Nanobody variants against a HesB-like protein

The nanobody covered a largely hydrophobic surface of the HesB-like protein, where an exposed strand edge lay beside a helix and neighbouring loops. All structures and binding outcomes here came from computation, and none was measured in the laboratory.

Target sequence: MAAFSMSDLAYKEFKLFLLHNNVVADTIRINLAGIGCGGPSFNLVIDEPKNNDEAVKIGNMIFLIDKDLVAEFGGFVLKSAEETGLDSFSLEPLFKGDYGDGCSTCSGCH

Starting nanobody: EVQLVESGGGLVQPGRSLTLSCAASGSISANILMGWYRQAPGKQRELVAAIVGILVEPADSVKGRFTISRDNAKNSIYLQMNSLRPEDTALYYCARTTRPGSLELYWGQGTQVTVSS

The two are predicted to dock like this:
Amino acid sequence: MAAFSMSDLAYKEFKLFLLHNNVVADTIRINLAGIGCGGPSFNLVIDEPKNNDEAVKIGNMIFLIDKDLVAEFGGFVLKSAEETGLDSFSLEPLFKGDYGDGCSTCSGCH
Amino acid sequence: EVQLVESGGGLVQPGRSLTLSCAASGSISANILMGWYRQAPGKQRELVAAIVGILVEPADSVKGRFTISRDNAKNSIYLQMNSLRPEDTALYYCARTTRPGSLELYWGQGTQVTVSS
Repeated sequence: MAAFSMSDLAYKEFKLFLLHNNVVADTIRINLAGIGCGGPSFNLVIDEPKNNDEAVKIGNMIFLIDKDLVAEFGGFVLKSAEETGLDSFSLEPLFKGDYGDGCSTCSGCH
Repeated sequence: EVQLVESGGGLVQPGRSLTLSCAASGSISANILMGWYRQAPGKQRELVAAIVGILVEPADSVKGRFTISRDNAKNSIYLQMNSLRPEDTALYYCARTTRPGSLELYWGQGTQVTVSS
């Protein structure tokens, strides 16, 4: 089971997204951005390899994931807007982890 | 016409944290690149961090210390600044591209951050 994956469609759309926004980096980190009412949030951060990283090569790109995140969430999938019906990319863990339900007392959550 | 309003600057001691906010007028698409820039006295304005959709690009000088985030419901971006150093002292500007893929930027007025003991 790969620590990080995406469909051929998602890869093509992600490469176009980088080109459209003049991003030249080819090494990108899957990052836990925070924990909110909907559970953990993940994003992509341009970064360099670190000691505890698992590296996954997809096409000419390298994706970095902290091994502790892989252990907690099983791995991650990047989905394109077309695949999800949303207006942007979605970065989804394979497993929900202990954070899946979010905060029931969070009045600012939408 | 887009307006960007920064807030949250101030005087802080080294090693402390500060959160900057930038509210944008109008609806801001997730495909619009937004970011924080800073200009220290006698230096050129430099990128601190940028965000476009799911992707974040921090400048090398602030990686691991500063975190940019976006709240589309509030048309706002934020800069969480941790482990502040005197060299982070600058006027911090919010910026966004004029349209997706453009290199032309709209600028805010700036908010001063001063890190001094």

Numbering ran sequentially along each chain, without an antibody scheme. In the binder's CDR2, Ile54 and Val56 paired with the target strand through backbone hydrogen bonds, while Val52 and Leu55 rested against the helix at target Phe17. Each mutant was made from, and compared with, the best nanobody so far, called the template.

With G53Q, the modelled interface deteriorated sharply. Binder Gly53 had made no lasting contact, and the mutant could not be placed reliably on the target, so the contacts offered no explanation.

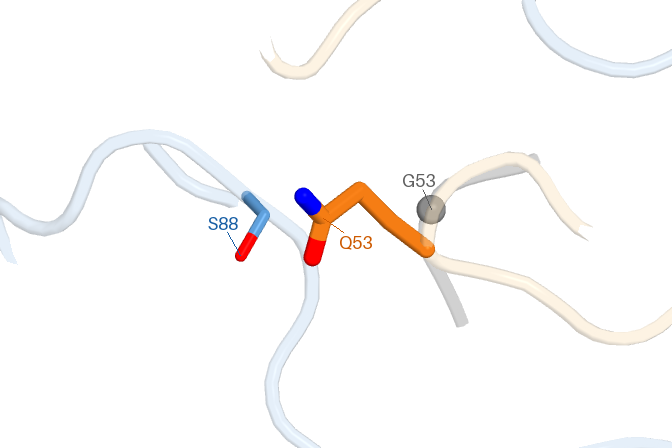
G53Q near target Ser88, with the old residue gray, the new side chain orange and the target blue. Throughout, dashed lines are the polar contacts of just the one model drawn; the text follows the consensus of the predictions, so the two can differ.

V52Y/L55I/G101L was predicted to bind far more weakly. Binder Val52 had touched target Phe17 and Asn21, and binder Leu55 had nestled among target Phe17, Val23, Ile28, Leu44 and Ile46. Gly101 in CDR3 had been peripheral. No dependable pose emerged; the tyrosine's bulk or the isoleucine's earlier branch may have disturbed the packing.

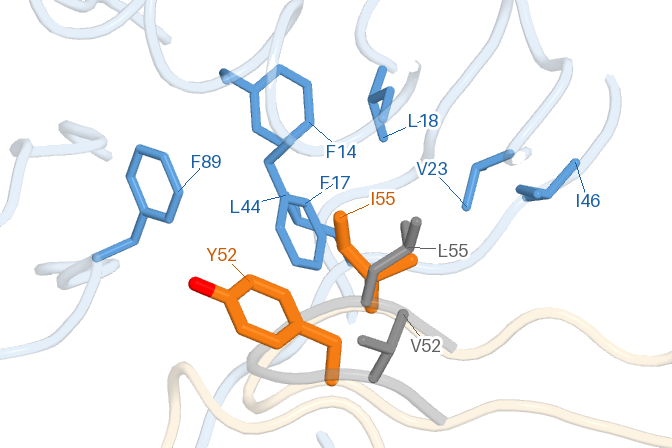
L55I and V52Y with target Phe14, Phe17, Leu18, Val23, Leu44, Ile46 and Phe89.

N31Q/I54Y/P58G also caused a large deterioration in the modelled interface, leaving the pose uncertain. Binder Ile54 had lain against target Asn43, Leu44, Phe89 and Leu91, and binder Pro58 against target Val45, while Asn31 in CDR1 only grazed the surface. Tyrosine could have crowded its site, or glycine could have loosened the backbone.

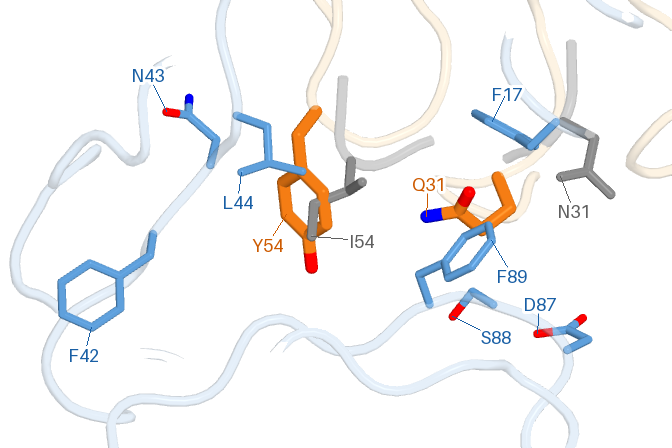
I54Y and N31Q with target Phe17, Asn43, Leu44, Asp87 and Phe89.

V56I improved the modelled interface and became the template. Like valine, isoleucine formed backbone hydrogen bonds with target Leu44 and Ile46 and leaned on target Val45. The partners were unchanged, but the extra carbon may have filled the space better while preserving the beta-branching that suits a strand.

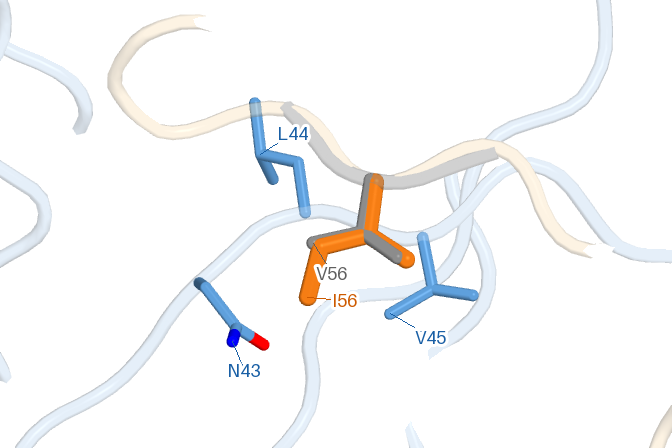
V56I beside target Asn43, Leu44 and Val45.

Predicted binding became much weaker with V52M, which gave no reliable complex. Valine had sat against target Phe17 and Asn21, so this single substitution suggested that a longer, more flexible side chain fitted the helix poorly, even though it was hydrophobic.

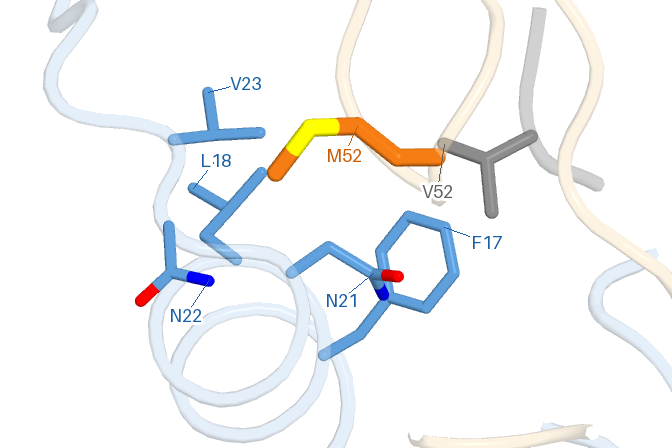
V52M with target Phe17, Leu18, Asn21, Asn22 and Val23.

For N31Q/V52Y/E57Y, the modelled interface deteriorated greatly. Binder Glu57 had rested on target Ile46, but the new contacts could not be established. An oversized residue at binder position 52 was again plausible, although the other substitutions could have contributed.

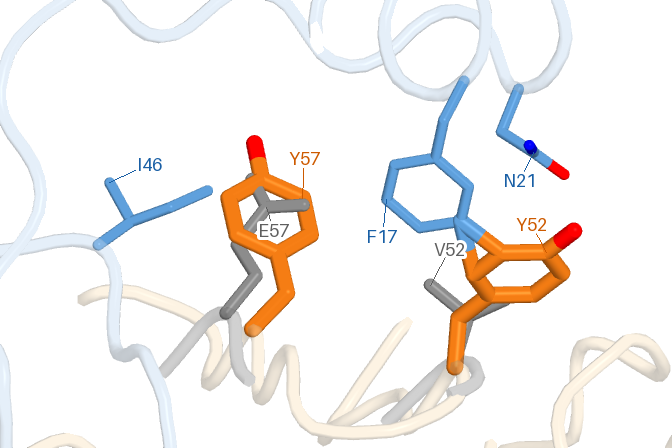
V52Y and E57Y with target Phe17, Asn21 and Ile46.

I56W was expected to bind much more weakly, and its placement was unresolved. Isoleucine had held the strand pairing with target Leu44 and Ile46. A broad indole ring may have been too large to lie by target Val45 with those backbone bonds intact.

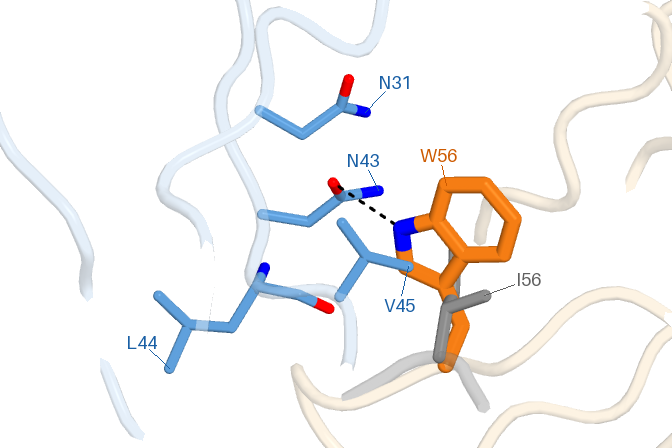
I56W with the target's Asn31, Asn43, Leu44 and Val45.

The modelled interface of I54L/I56M/P100N deteriorated steeply, with no trustworthy pose. Both isoleucines had hydrogen-bonded to the target strand, whereas Pro100 in CDR3 had merely brushed target His20. Losing both beta-branched residues together might have destabilised the pairing, but no substitution could be blamed individually.

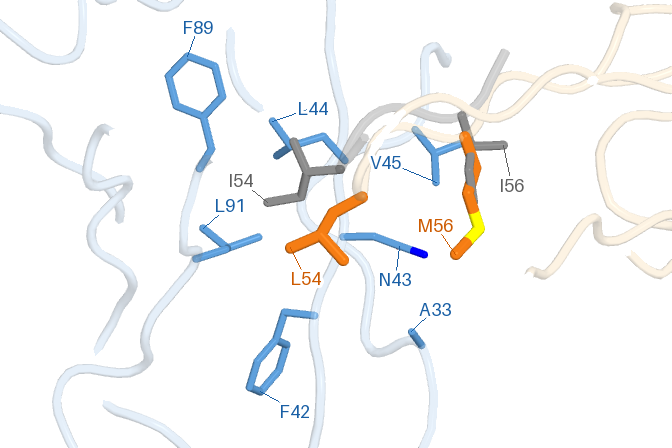
I54L and I56M with target Phe42, Asn43, Leu44, Val45, Phe89 and Leu91.

V52I/I54Y/P100H gave far weaker predicted binding and no settled orientation. It enlarged the side chains facing target Phe17 and Leu44, and replaced the proline near target His20. Crowding was a possible cause, though isoleucine at binder position 52 could not be judged separately.

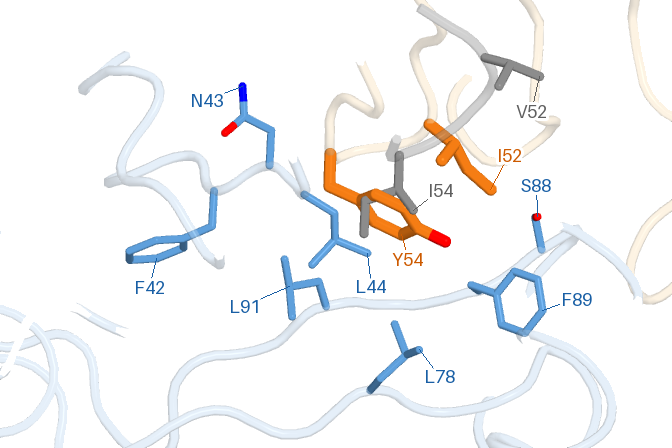
I54Y and V52I with target Phe42, Asn43, Leu44, Leu78, Phe89 and Leu91.

With N31Y/I54Y/P100S, the modelled interface again deteriorated severely and could not be defined. Of the replaced binder residues, only Ile54 had made substantial contact. That cast suspicion on a large, polar-tipped ring near target Phe89 and Leu91, although I54Y was never tried alone.

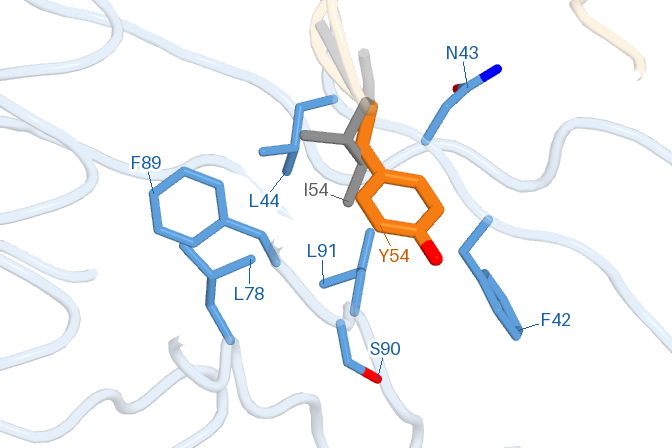
I54Y among target Phe42, Asn43, Leu44, Leu78, Phe89, Ser90 and Leu91.

N31R/I54N/L55F was computed to bind far more weakly, without a credible pose. Binder Ile54 and Leu55 had supplied much of the hydrophobic contact around target Leu44. Burying a polar asparagine there could have been costly, and a rigid phenyl ring may not have fitted leucine's space.

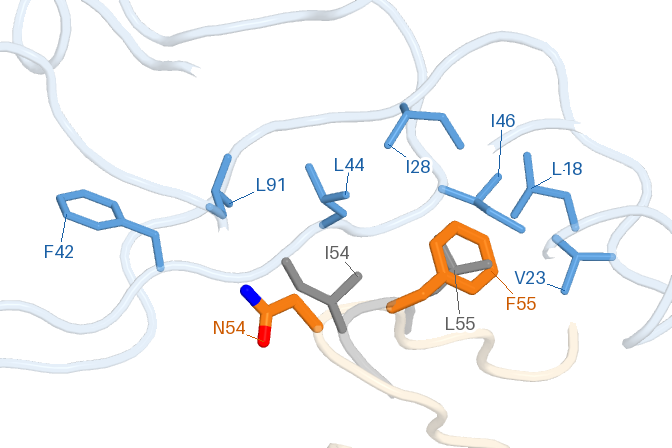
L55F and I54N with target Leu18, Val23, Ile28, Phe42, Leu44, Ile46 and Leu91.

G53Q, repeated on the template carrying Ile56, made the modelled interface deteriorate heavily. Glycine still lacked a steady partner and glutamine's position remained uncertain, leaving the loss unexplained.

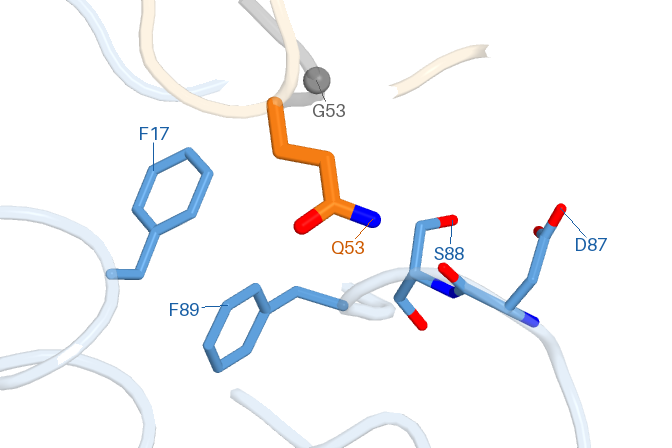
G53Q with target Phe17, Asp87, Ser88 and Phe89.

L103P greatly weakened predicted binding. Leu103 in CDR3 had lain against target Asn22, and the mutant found no well-defined pose. Either the loss of that contact or proline's restriction of the loop might have mattered in this template.

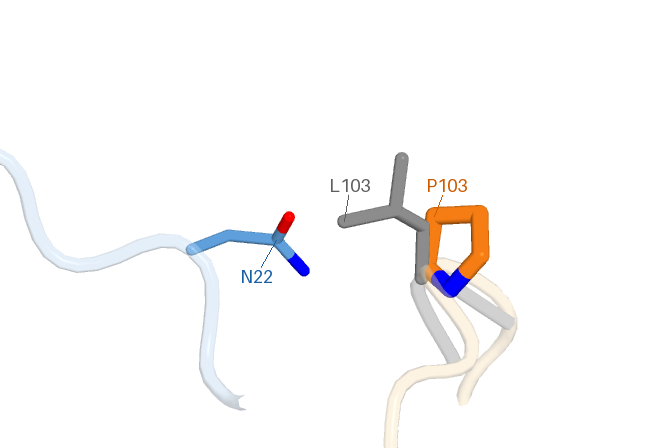
L103P beside target Asn22.

P58Y/R99G/L103P was predicted to bind more tightly, and all three substitutions were carried forward. Binder Tyr58 kept the contact with target Val45, perhaps offering it a broader surface than proline had. Binder position 99 had no stable contact before or after, and binder Pro103 gave up the contact with target Asn22. L103P was thus tolerated in this company, though the source of the gain was not isolated.

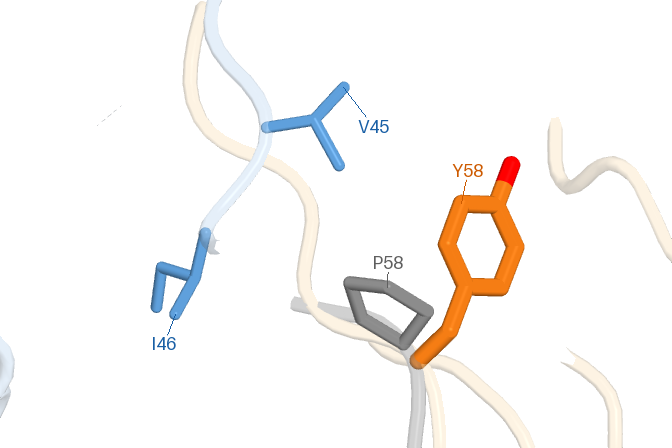
P58Y beside target Val45 and Ile46.

On this template, G53Q improved the modelled interface and was retained. Where glycine had offered nothing, glutamine lay against target Phe17 and Ser88 and hydrogen-bonded to the backbone of target Phe89. Its long, amide-tipped side chain apparently more than repaid the contact that binder Leu55 lost with target Ile46. Given its earlier failures, the benefit seemed to depend on one or more of the preceding three substitutions.

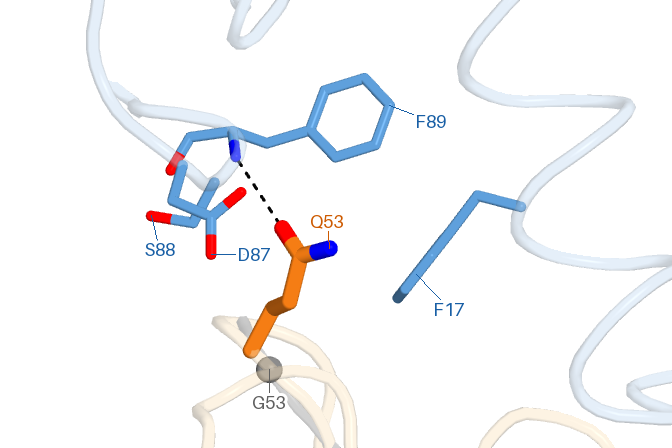
G53Q among target Phe17, Asp87, Ser88 and Phe89.

The reversion I56V left predicted binding essentially unchanged, and the template kept isoleucine. Both residues made the backbone hydrogen bonds to target Leu44 and Ile46. Neither was packed against target Val45 in this background, which may explain why the extra carbon now mattered little.

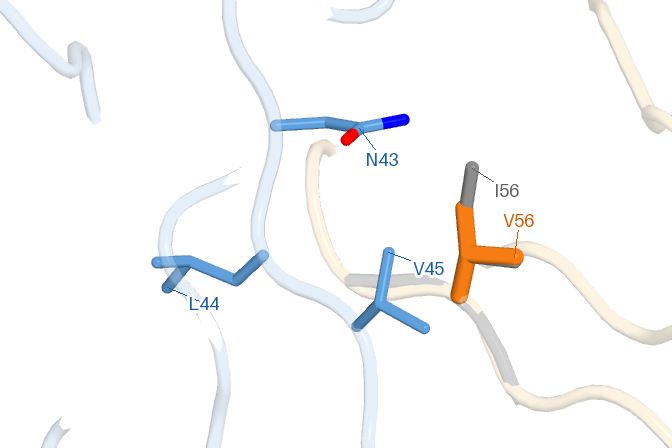
I56V beside target Asn43, Leu44 and Val45.

With L55Q, the modelled interface deteriorated drastically and the binder could no longer be positioned with confidence. Leucine had contacted target Phe17, Val23 and Leu44. Those nonpolar side chains would probably have offered an amide nothing in exchange for the water it had to shed.

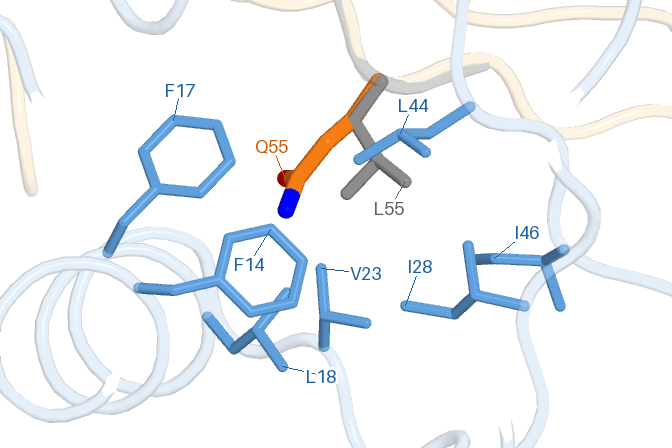
L55Q with target Phe14, Phe17, Leu18, Val23, Ile28, Leu44 and Ile46.

I54L/E57R/G99R was predicted to bind more tightly and became the template. Binder Leu54 preserved the packing against target Asn43, Leu44 and Phe89, along with the backbone bond to target Leu44. Binder Arg57 rested on target Ile46 as glutamate had, and the restored binder Arg99 had no steady partner. The contacts therefore did not explain the gain, although added positive charge might have suited this acidic target.

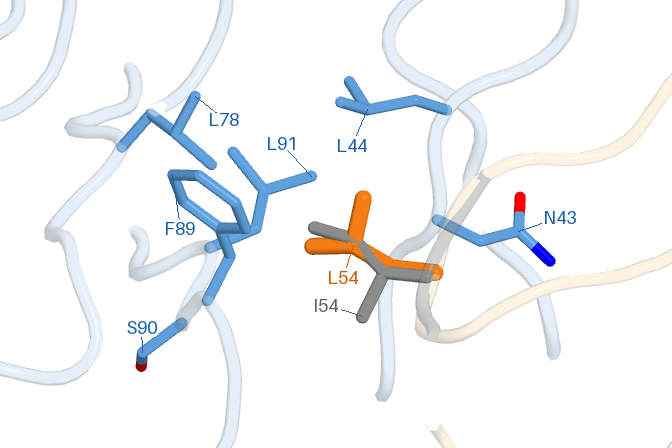
I54L with target Asn43, Leu44, Leu78, Phe89, Ser90 and Leu91.

That mutant was the best overall, differing from the start by G53Q/I54L/V56I/E57R/P58Y/L103P. Its interface was modelled with confidence, and it was predicted to bind far more tightly than the starting nanobody.

Final nanobody: EVQLVESGGGLVQPGRSLTLSCAASGSISANILMGWYRQAPGKQRELVAAIVQLLIRYADSVKGRFTISRDNAKNSIYLQMNSLRPEDTALYYCARTTRPGSPELYWGQGTQVTVSS

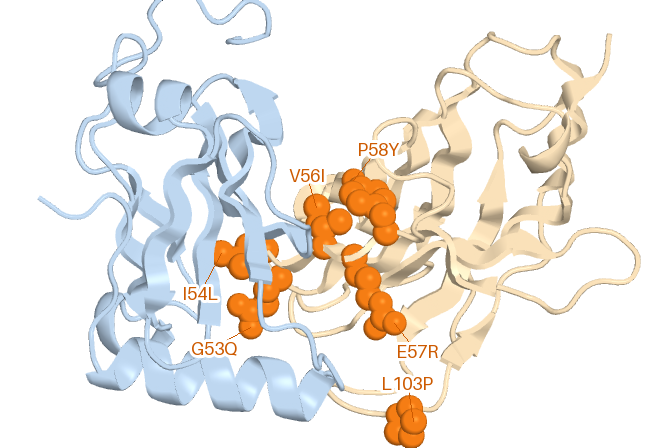
The whole final complex, with the target pale blue, the binder pale orange and side chains that differ from the start as orange spheres.

The predictions favoured an interface carried by binder positions 52 to 58, with the backbone at 54 and 56 paired to the target strand at Leu44 and Ile46. They preferred moderately sized aliphatic side chains on the binder: valine at 52 and leucine at 55 against target Phe17, leucine or isoleucine at 54, and isoleucine or valine at 56. Binder Gln53 added a hydrogen bond to the target's loop backbone, but helped only after P58Y/R99G/L103P. Binder Arg57 and Tyr58 covered target Ile46 and Val45, although each was supported only as part of a combination.

The clearest things to avoid in the binder, according to the predictions, were methionine at 52, glutamine at 55 and tryptophan at 56. Tyrosine at 52 or 54 appeared only in mutants that fared badly, always alongside other changes. Because G53Q, I54L and L103P each featured in both losses and gains, the predictions also favoured retesting a substitution once the rest of the binder had changed.